Q: How does the starting design sit on its target? It is an 81-residue minibinder against a Roseobacteraceae protein of the "sensors of blue-light using FAD" family, possibly a single domain of it.

Target: MEYLVYRSKALVLPDSASCQSIVAISAMKNLLFGLTGFLHVEDGLFIQYLEGPPRQLWDLYSRLQFDERHTNMKLLGHGELRRPRFRKWSMGYSSSNVMSLKEFMAEATFKKTPEQASCAEAIWFLMGASARIDLGISSSV

Starting binder: SRILENVIFNLKVLGDALKEFIDDEKYNEEKREKVEISRILYNMAQELLGKAGKISDEEFKKRYREIFAIASKEGILIEIA

Backbone model:
Amino acid sequence: MEYLVYRSKALVLPDSASCQSIVAISAMKNLLFGLTGFLHVEDGLFIQYLEGPPRQLWDLYSRLQFDERHTNMKLLGHGELRRPRFRKWSMGYSSSNVMSLKEFMAEATFKKTPEQASCAEAIWFLMGASARIDLGISSSV
Amino acid sequence: SRILENVIFNLKVLGDALKEFIDDEKYNEEKREKVEISRILYNMAQELLGKAGKISDEEFKKRYREIFAIASKEGILIEIA
């Protein structure tokens, strides 16, 4: 199985009805094609991780290039996998209220802007966001 | 603070992934060097986690960034992800 990570300019607002529709439809299609993934939306930026069978994975990537809900799509990286990173997520989703990519890149980890994230940095951010959702962690005292 | 709590959480996630990689690959000759680096990073992460609340927030964040920087430079982040 393979994975890919891309970034793009989001043309929809985080947590909007448009984003909810993207996630729901992607989850249904991904389940049918054996794909899993995670999408983060923040400050006009999409970051998405996708994994699964190579044919279906790259067919999806090609179709995403024509999706009108984003533009300026850039592949950050791709590779082979032994086991899925996001097995439970036909399409996971987060925005800055789950975990902030800006904070992750700037203060805690790398002293970079979100647009400067490498493939590995993006994957680690998305894993962190997924873990927060899985654990339902309250950060309150 | 909320920022420090996020850093501690991210460090725990990294530590768990390092431990899993070490355990899975400790006998794999092709990955011997990355396993060795991962052991060093794991020990650094566990030591830093033990100092949470005992050193300043700024010193904690500095050491955290150093751990992630080494993991990134040595190709460990992508390897264990």

A: Every structure and binding effect here is computed, and none is measured. On the binder's first helix, V13, L14 and A17 gather around target W124, while F9 lies against target A131, R132, L135 and I137. Binder N6 and N10 hydrogen-bond to target R132. From the fourth helix, Y64 meets target A108 and F68 meets target T109.

Near the binder's C-terminus, L77, I80 and A81 also touch target W124, I78 rests on target A120, and A81 makes a backbone hydrogen bond to target R85. Salt bridges join binder R2 to target E103 and binder E25 to target R82.

Q: Compare each trial with the incumbent, meaning the best design so far. What is the binding outcome of the binder mutation Y64L?

A: Impaired binding is predicted, so the starting design remains the incumbent. The tyrosine lies against target A108, but the leucine variant cannot be placed reliably, leaving no new contacts to explain the loss.

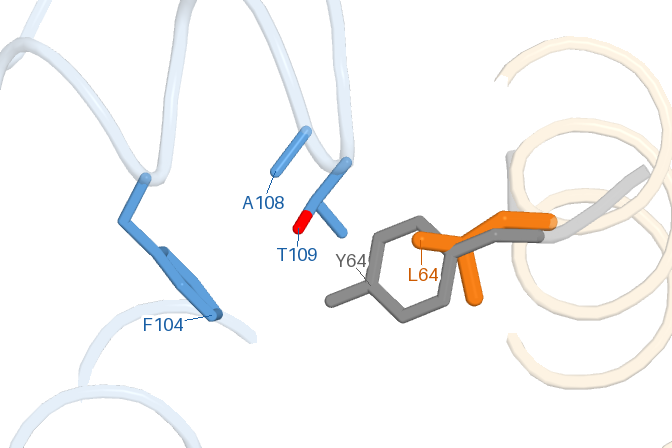
Y64L laid onto the earlier design's pose, with the old side chain gray, the new one orange, and target F104, A108 and T109 blue. Here and below, any dashes link polar atoms that lie close in one sampled model; only those that persist from model to model count as bonds in the text.

Q: Is I78V a gain or a loss for binding?

A: Seemingly neither; the prediction is a wash, and I78 stays. Valine keeps the fifth helix in touch with target A120, so isoleucine's extra carbon appears dispensable.

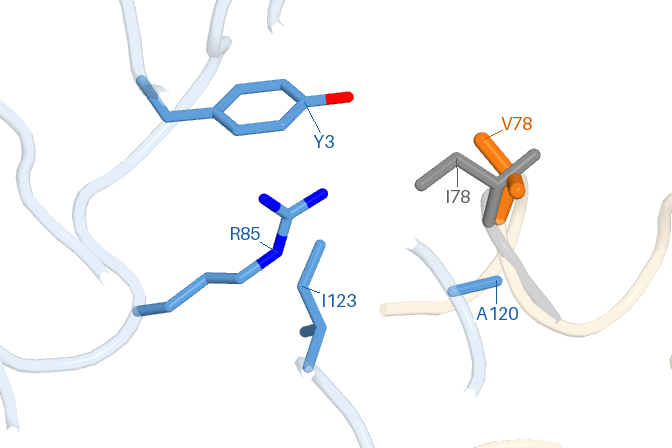
I78V beside target Y3, R85, A120 and I123.

Q: How would binding shift if the binder took on Y64R?

A: It is predicted to weaken, and Y64 stays. A flexible, charged side chain replaces the ring that meets target A108. The variant's placement is uncertain, so contacts cannot establish the cause.

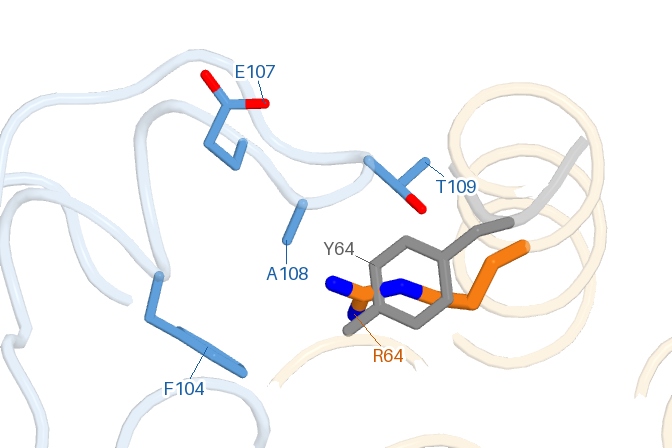
Y64R with target F104, E107, A108 and T109.

Q: Is binding preserved in the F9I variant?

A: Preserved and greatly improved, by prediction, making this the new incumbent. Isoleucine keeps target R132 and L135 while giving up A131 and I137. Elsewhere, binder R2 gains hydrogen bonds to the backbone of target N97 and V98, although it also nears the like charge of target R132. Binder K31 no longer sits close to the positive target R82. The compact, branched side chain may let the first helix settle better than the ring allows.

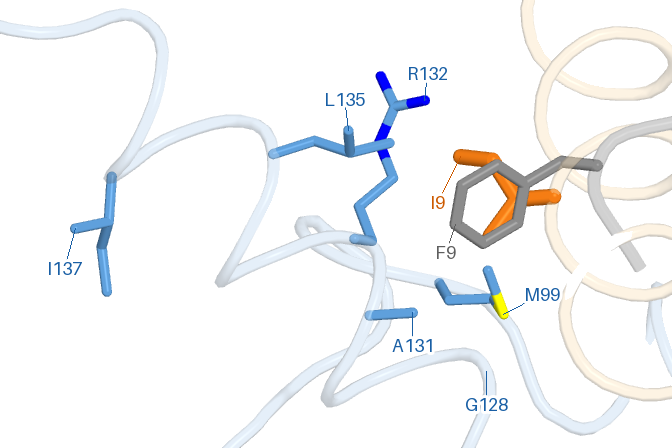
F9I among target M99, G128, A131, R132, L135 and I137.

Q: Would ordering E20W on top of that give me a better binder?

A: No, an equivalent one is expected, so E20 stays. On the first helix, the glutamate forms a salt bridge with target R83, which tryptophan only grazes. That bridge seems to contribute little.

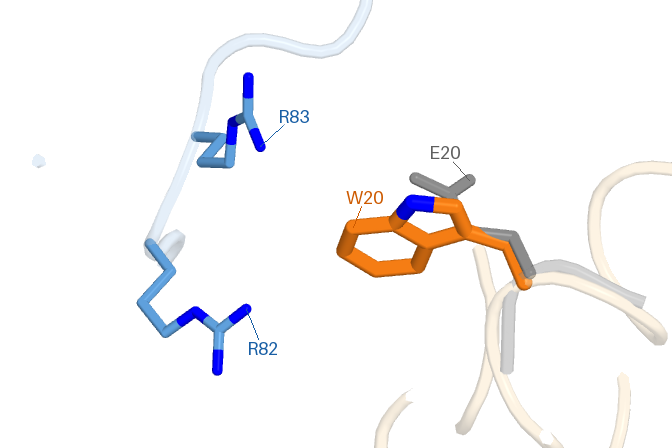
E20W near target R82 and R83.

Q: Characterise the binding outcome of F68Y.

A: Predicted binding is impaired, and the incumbent stands. In it, F68 contacts target F104, A108 and E121. Tyrosine keeps F104 and A108 but loses E121. Its hydroxyl adds length and polarity, which this site may accommodate poorly.

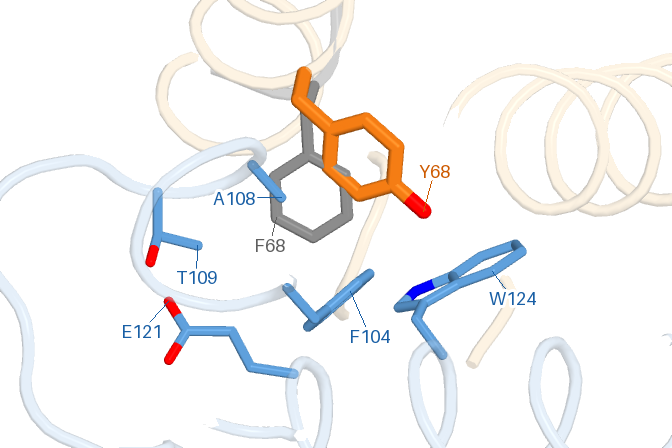
F68Y with target F104, A108, T109, E121 and W124.

Q: With F9I now in place, is Y64L a gain or a loss?

A: A large predicted loss, so Y64 is retained. Here tyrosine rests against target E107 and A108, whereas leucine hardly reaches A108. Binder I3 and V7 also lose target E107, and binder F68 trades target A108 for T109. The ring's reach probably helps seat both binder helices along this part of the target.

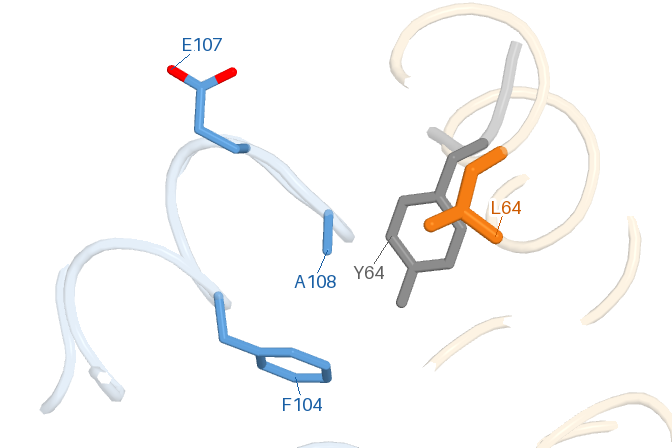
Y64L beside target F104, E107 and A108.

Q: How would binding shift with L14Y?

A: It is expected to weaken sharply, and L14 stays. Either side chain touches target W124, but with tyrosine, binder L77 loses its backbone hydrogen bond to that residue. Binder V7 and N10 also part from target E107 and M99, respectively. The larger ring may push the surrounding interface out of position.

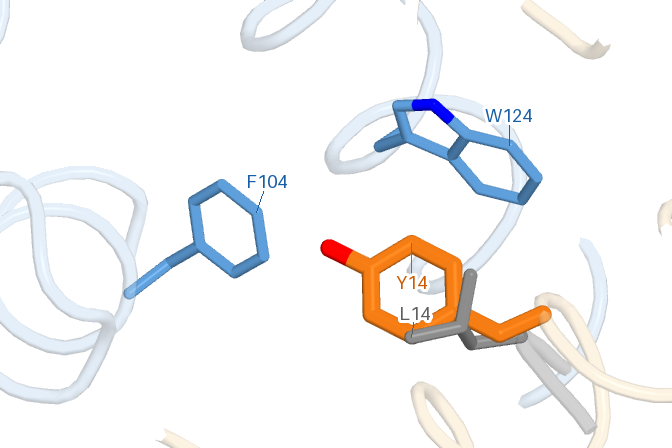
L14Y near target F104 and W124.

Q: Is binding preserved with I9A?

A: No, predicted binding is greatly reduced, so I9 stays. Isoleucine sits against target R132 and L135, while alanine only brushes them, and binder R2 loses its hydrogen bond to the backbone of target V98. A methyl group seems too small to fill the site, so the benefit of F9I does not mean that smaller is always better.

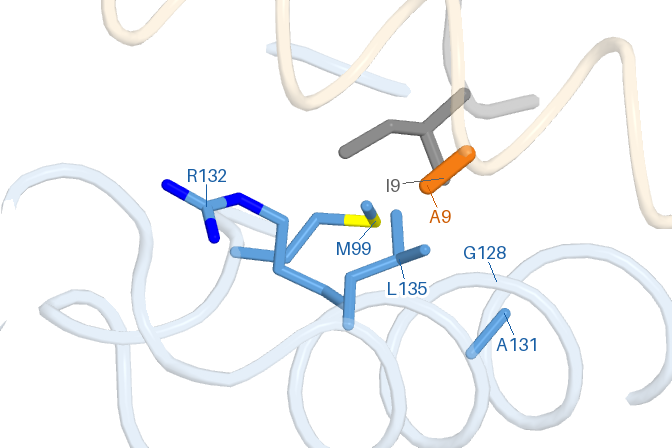
I9A among target M99, G128, A131, R132 and L135.

Q: Would ordering A81F give me a better binder than I have now?

A: Yes, a better one is predicted, and A81F joins F9I in the incumbent. The terminal residue keeps its backbone hydrogen bond to target R85. Where alanine rests only on target W124, phenylalanine spreads across A120, I123, W124 and M127. Covering that nonpolar patch plausibly explains the gain. Nearby contacts rearrange too: binder Y64 reaches target W124 as A17 leaves it, and a backbone hydrogen bond to W124 passes from binder L77 to N10.

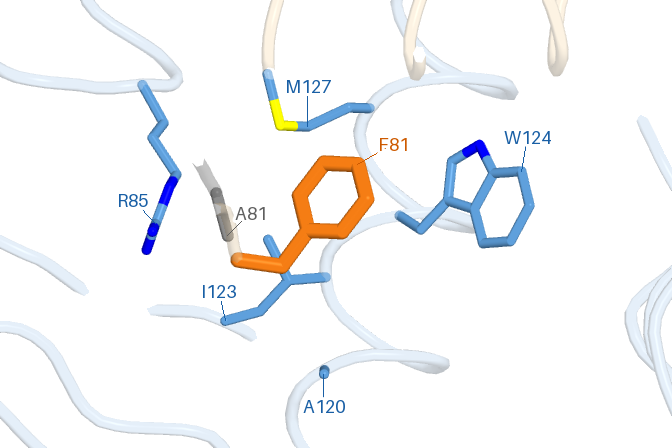
A81F with target R85, A120, I123, W124 and M127.

Q: What is the binding outcome of F81D?

A: Severely impaired binding is predicted, and F81 stays. Aspartate leaves the patch that the ring covers and merely skims target Y3, L81 and R85, without the backbone hydrogen bond. A short, charged side chain is probably a poor substitute on that greasy surface, even with an arginine nearby.

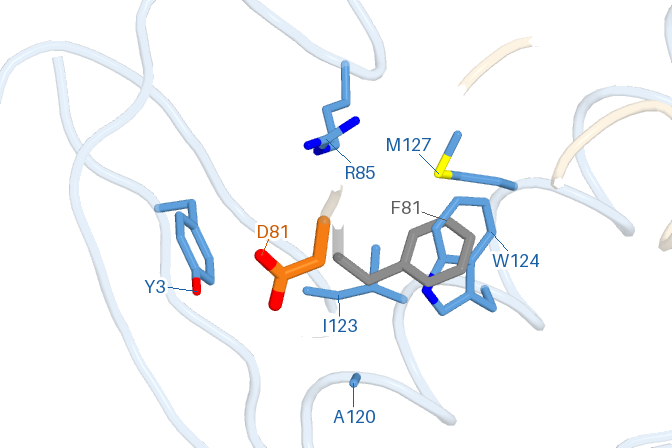
F81D with target Y3, R85, A120, I123, W124 and M127.

Q: In your view, is I9E a gain or a loss?

A: Seemingly a heavy loss in modelled binding, so I9 remains. In the incumbent, isoleucine contacts target M99, G128, R132 and L135; glutamate touches just A131 and R132. Despite the opposite charges, no salt bridge to R132 appears. The site seems to reward nonpolar packing.

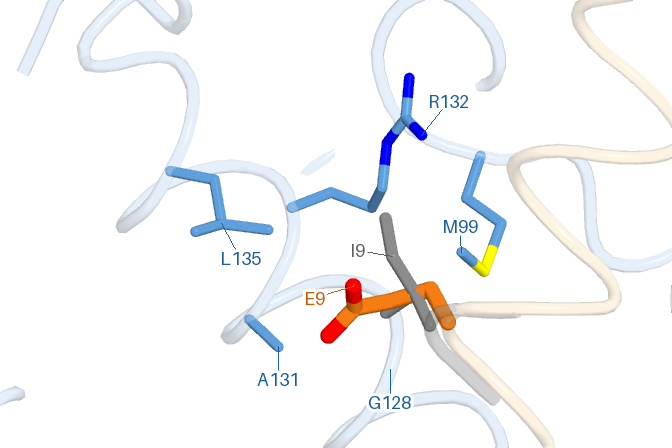
I9E among target M99, G128, A131, R132 and L135.

Q: How would binding shift if the binder took on L14I?

A: It is not expected to shift, and L14 is kept. Both isomers lie against target W124, though binder Y64 loses target A108 in the variant. Together with L14Y, this suggests that the position tolerates different branching better than a bulky, more polar ring.

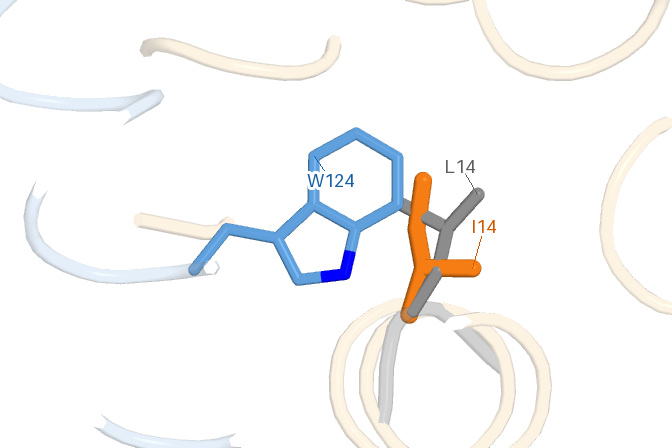
L14I beside target W124.

Q: Is binding preserved in the F68V variant?

A: Preserved and improved in the prediction, so F68V enters the incumbent. Phenylalanine contacts target A108, T109 and W124; valine keeps W124 and exchanges the others for F110. Binder L77 also reaches target F110, binder R65 meets target T109, and binder N10 settles against target W124, although some packing on target R82, R83 and E107 is lost. A smaller nonpolar residue may let the fourth helix fit more closely, which is consistent with F68Y faring worse.

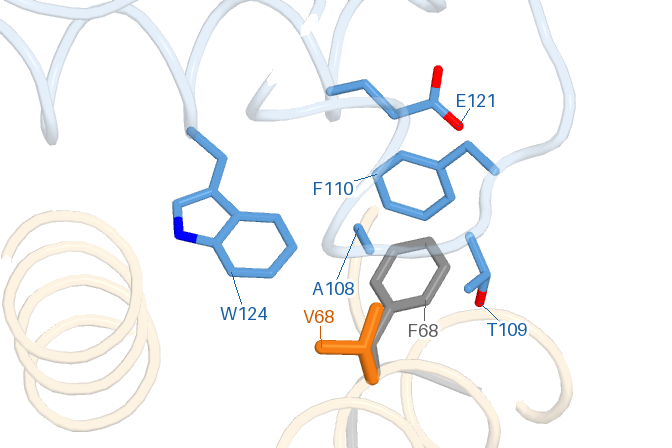
F68V with target A108, T109, F110, E121 and W124.

Q: Would ordering D24E give me a better binder?

A: No, the prediction is an equivalent binder, and D24 stays. In this binder loop, aspartate pairs with target R82, while the longer glutamate pairs with R83. One salt bridge appears to substitute for the other.

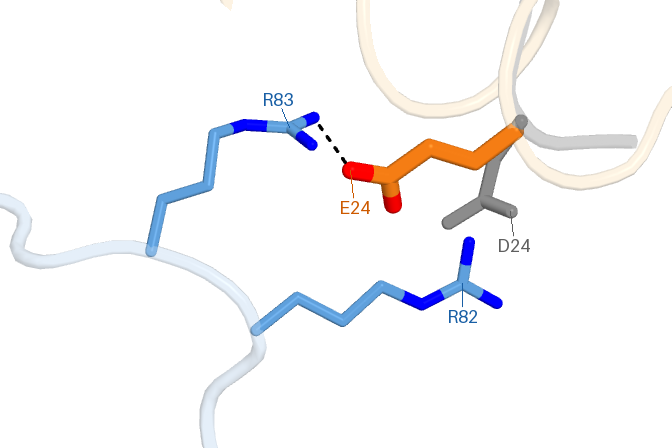
D24E near target R82 and R83.

Q: Characterise the binding outcome of E5D.

A: Computed binding is essentially unchanged, so E5 stays. Glutamate reaches from the first helix to form a salt bridge with target R132, while the shorter aspartate makes only glancing contact. Binder E20 gains contact with target R83, so the lost bridge may be either minor or offset.

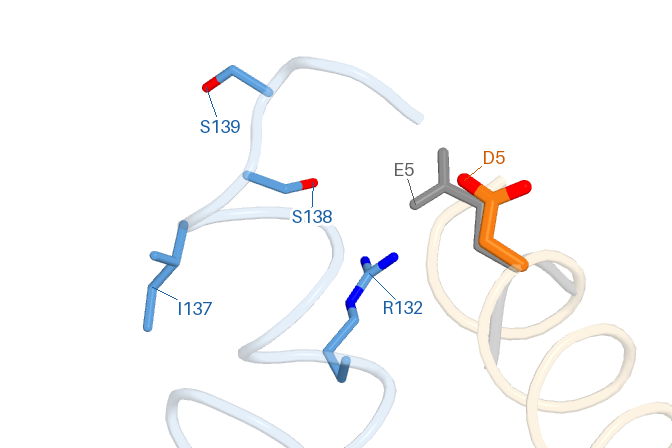
E5D with target R132, I137, S138 and S139.

Q: Is N28D a gain or a loss?

A: Neither, by prediction, and the incumbent stands. Neither residue holds a lasting contact with the target from this position on the second helix. The salt bridge to target R82 passes from binder D24 to E25, with no evident net benefit.

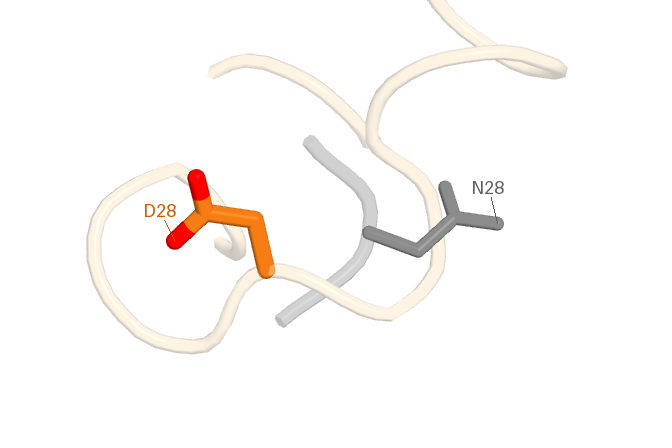
N28D, with no target residue close enough to be drawn.

Q: How would binding shift with I78Q?

A: Predicted binding stays about the same, and I78 is kept. In this incumbent, isoleucine scarcely meets target A120, and the same holds for glutamine. With so little packing at stake, a polar residue probably costs little.

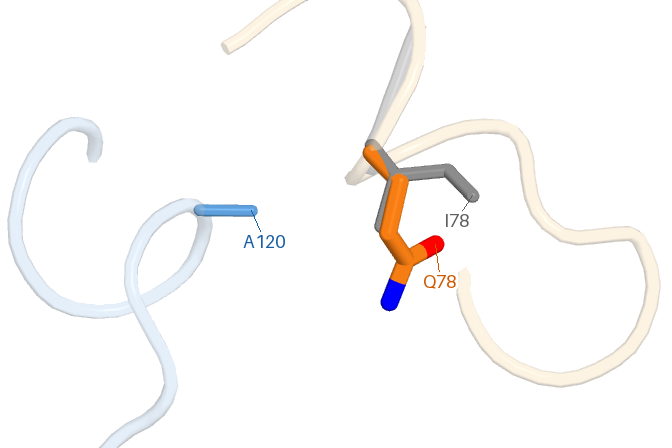
I78Q beside target A120.

Q: Which design is best overall?

A: The one carrying F9I, F68V and A81F. It is predicted to bind far better than the start, and its interface is modelled with confidence.

Final binder: SRILENVIINLKVLGDALKEFIDDEKYNEEKREKVEISRILYNMAQELLGKAGKISDEEFKKRYREIVAIASKEGILIEIF

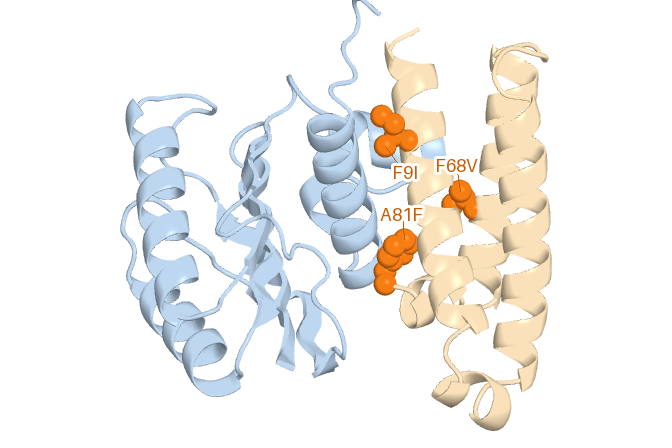
The whole final complex, with the target pale blue, the binder pale orange, and the side chains changed by F9I, F68V and A81F as orange spheres.

Q: What does this target want from a binder?

A: The predictions favor closely fitted, mostly nonpolar packing around target W124, supplied by binder N10, V13, L14, Y64, V68, L77 and F81. The preferred size depends on the binder position. Isoleucine does best at 9, against target G128 and R132, and leucine or isoleucine serves at 14. Position 64 favors tyrosine, 68 favors the small valine beside target F110, and 81 favors phenylalanine across target A120, I123, W124 and M127.

Polar contacts surround this core, including binder N6 with target R132, binder R2 with the backbone of target N97 and V98, and binder K61 and R65 with target E107, though no trial isolates their value. The mutations tried at binder positions 5, 20, 24, 28 and 78 make little predicted difference.

The predictions argue against acidic residues at binder positions 9 and 81, alanine at either, phenylalanine at 9, tyrosine at 14, aromatic rings at 68, and leucine or arginine at 64.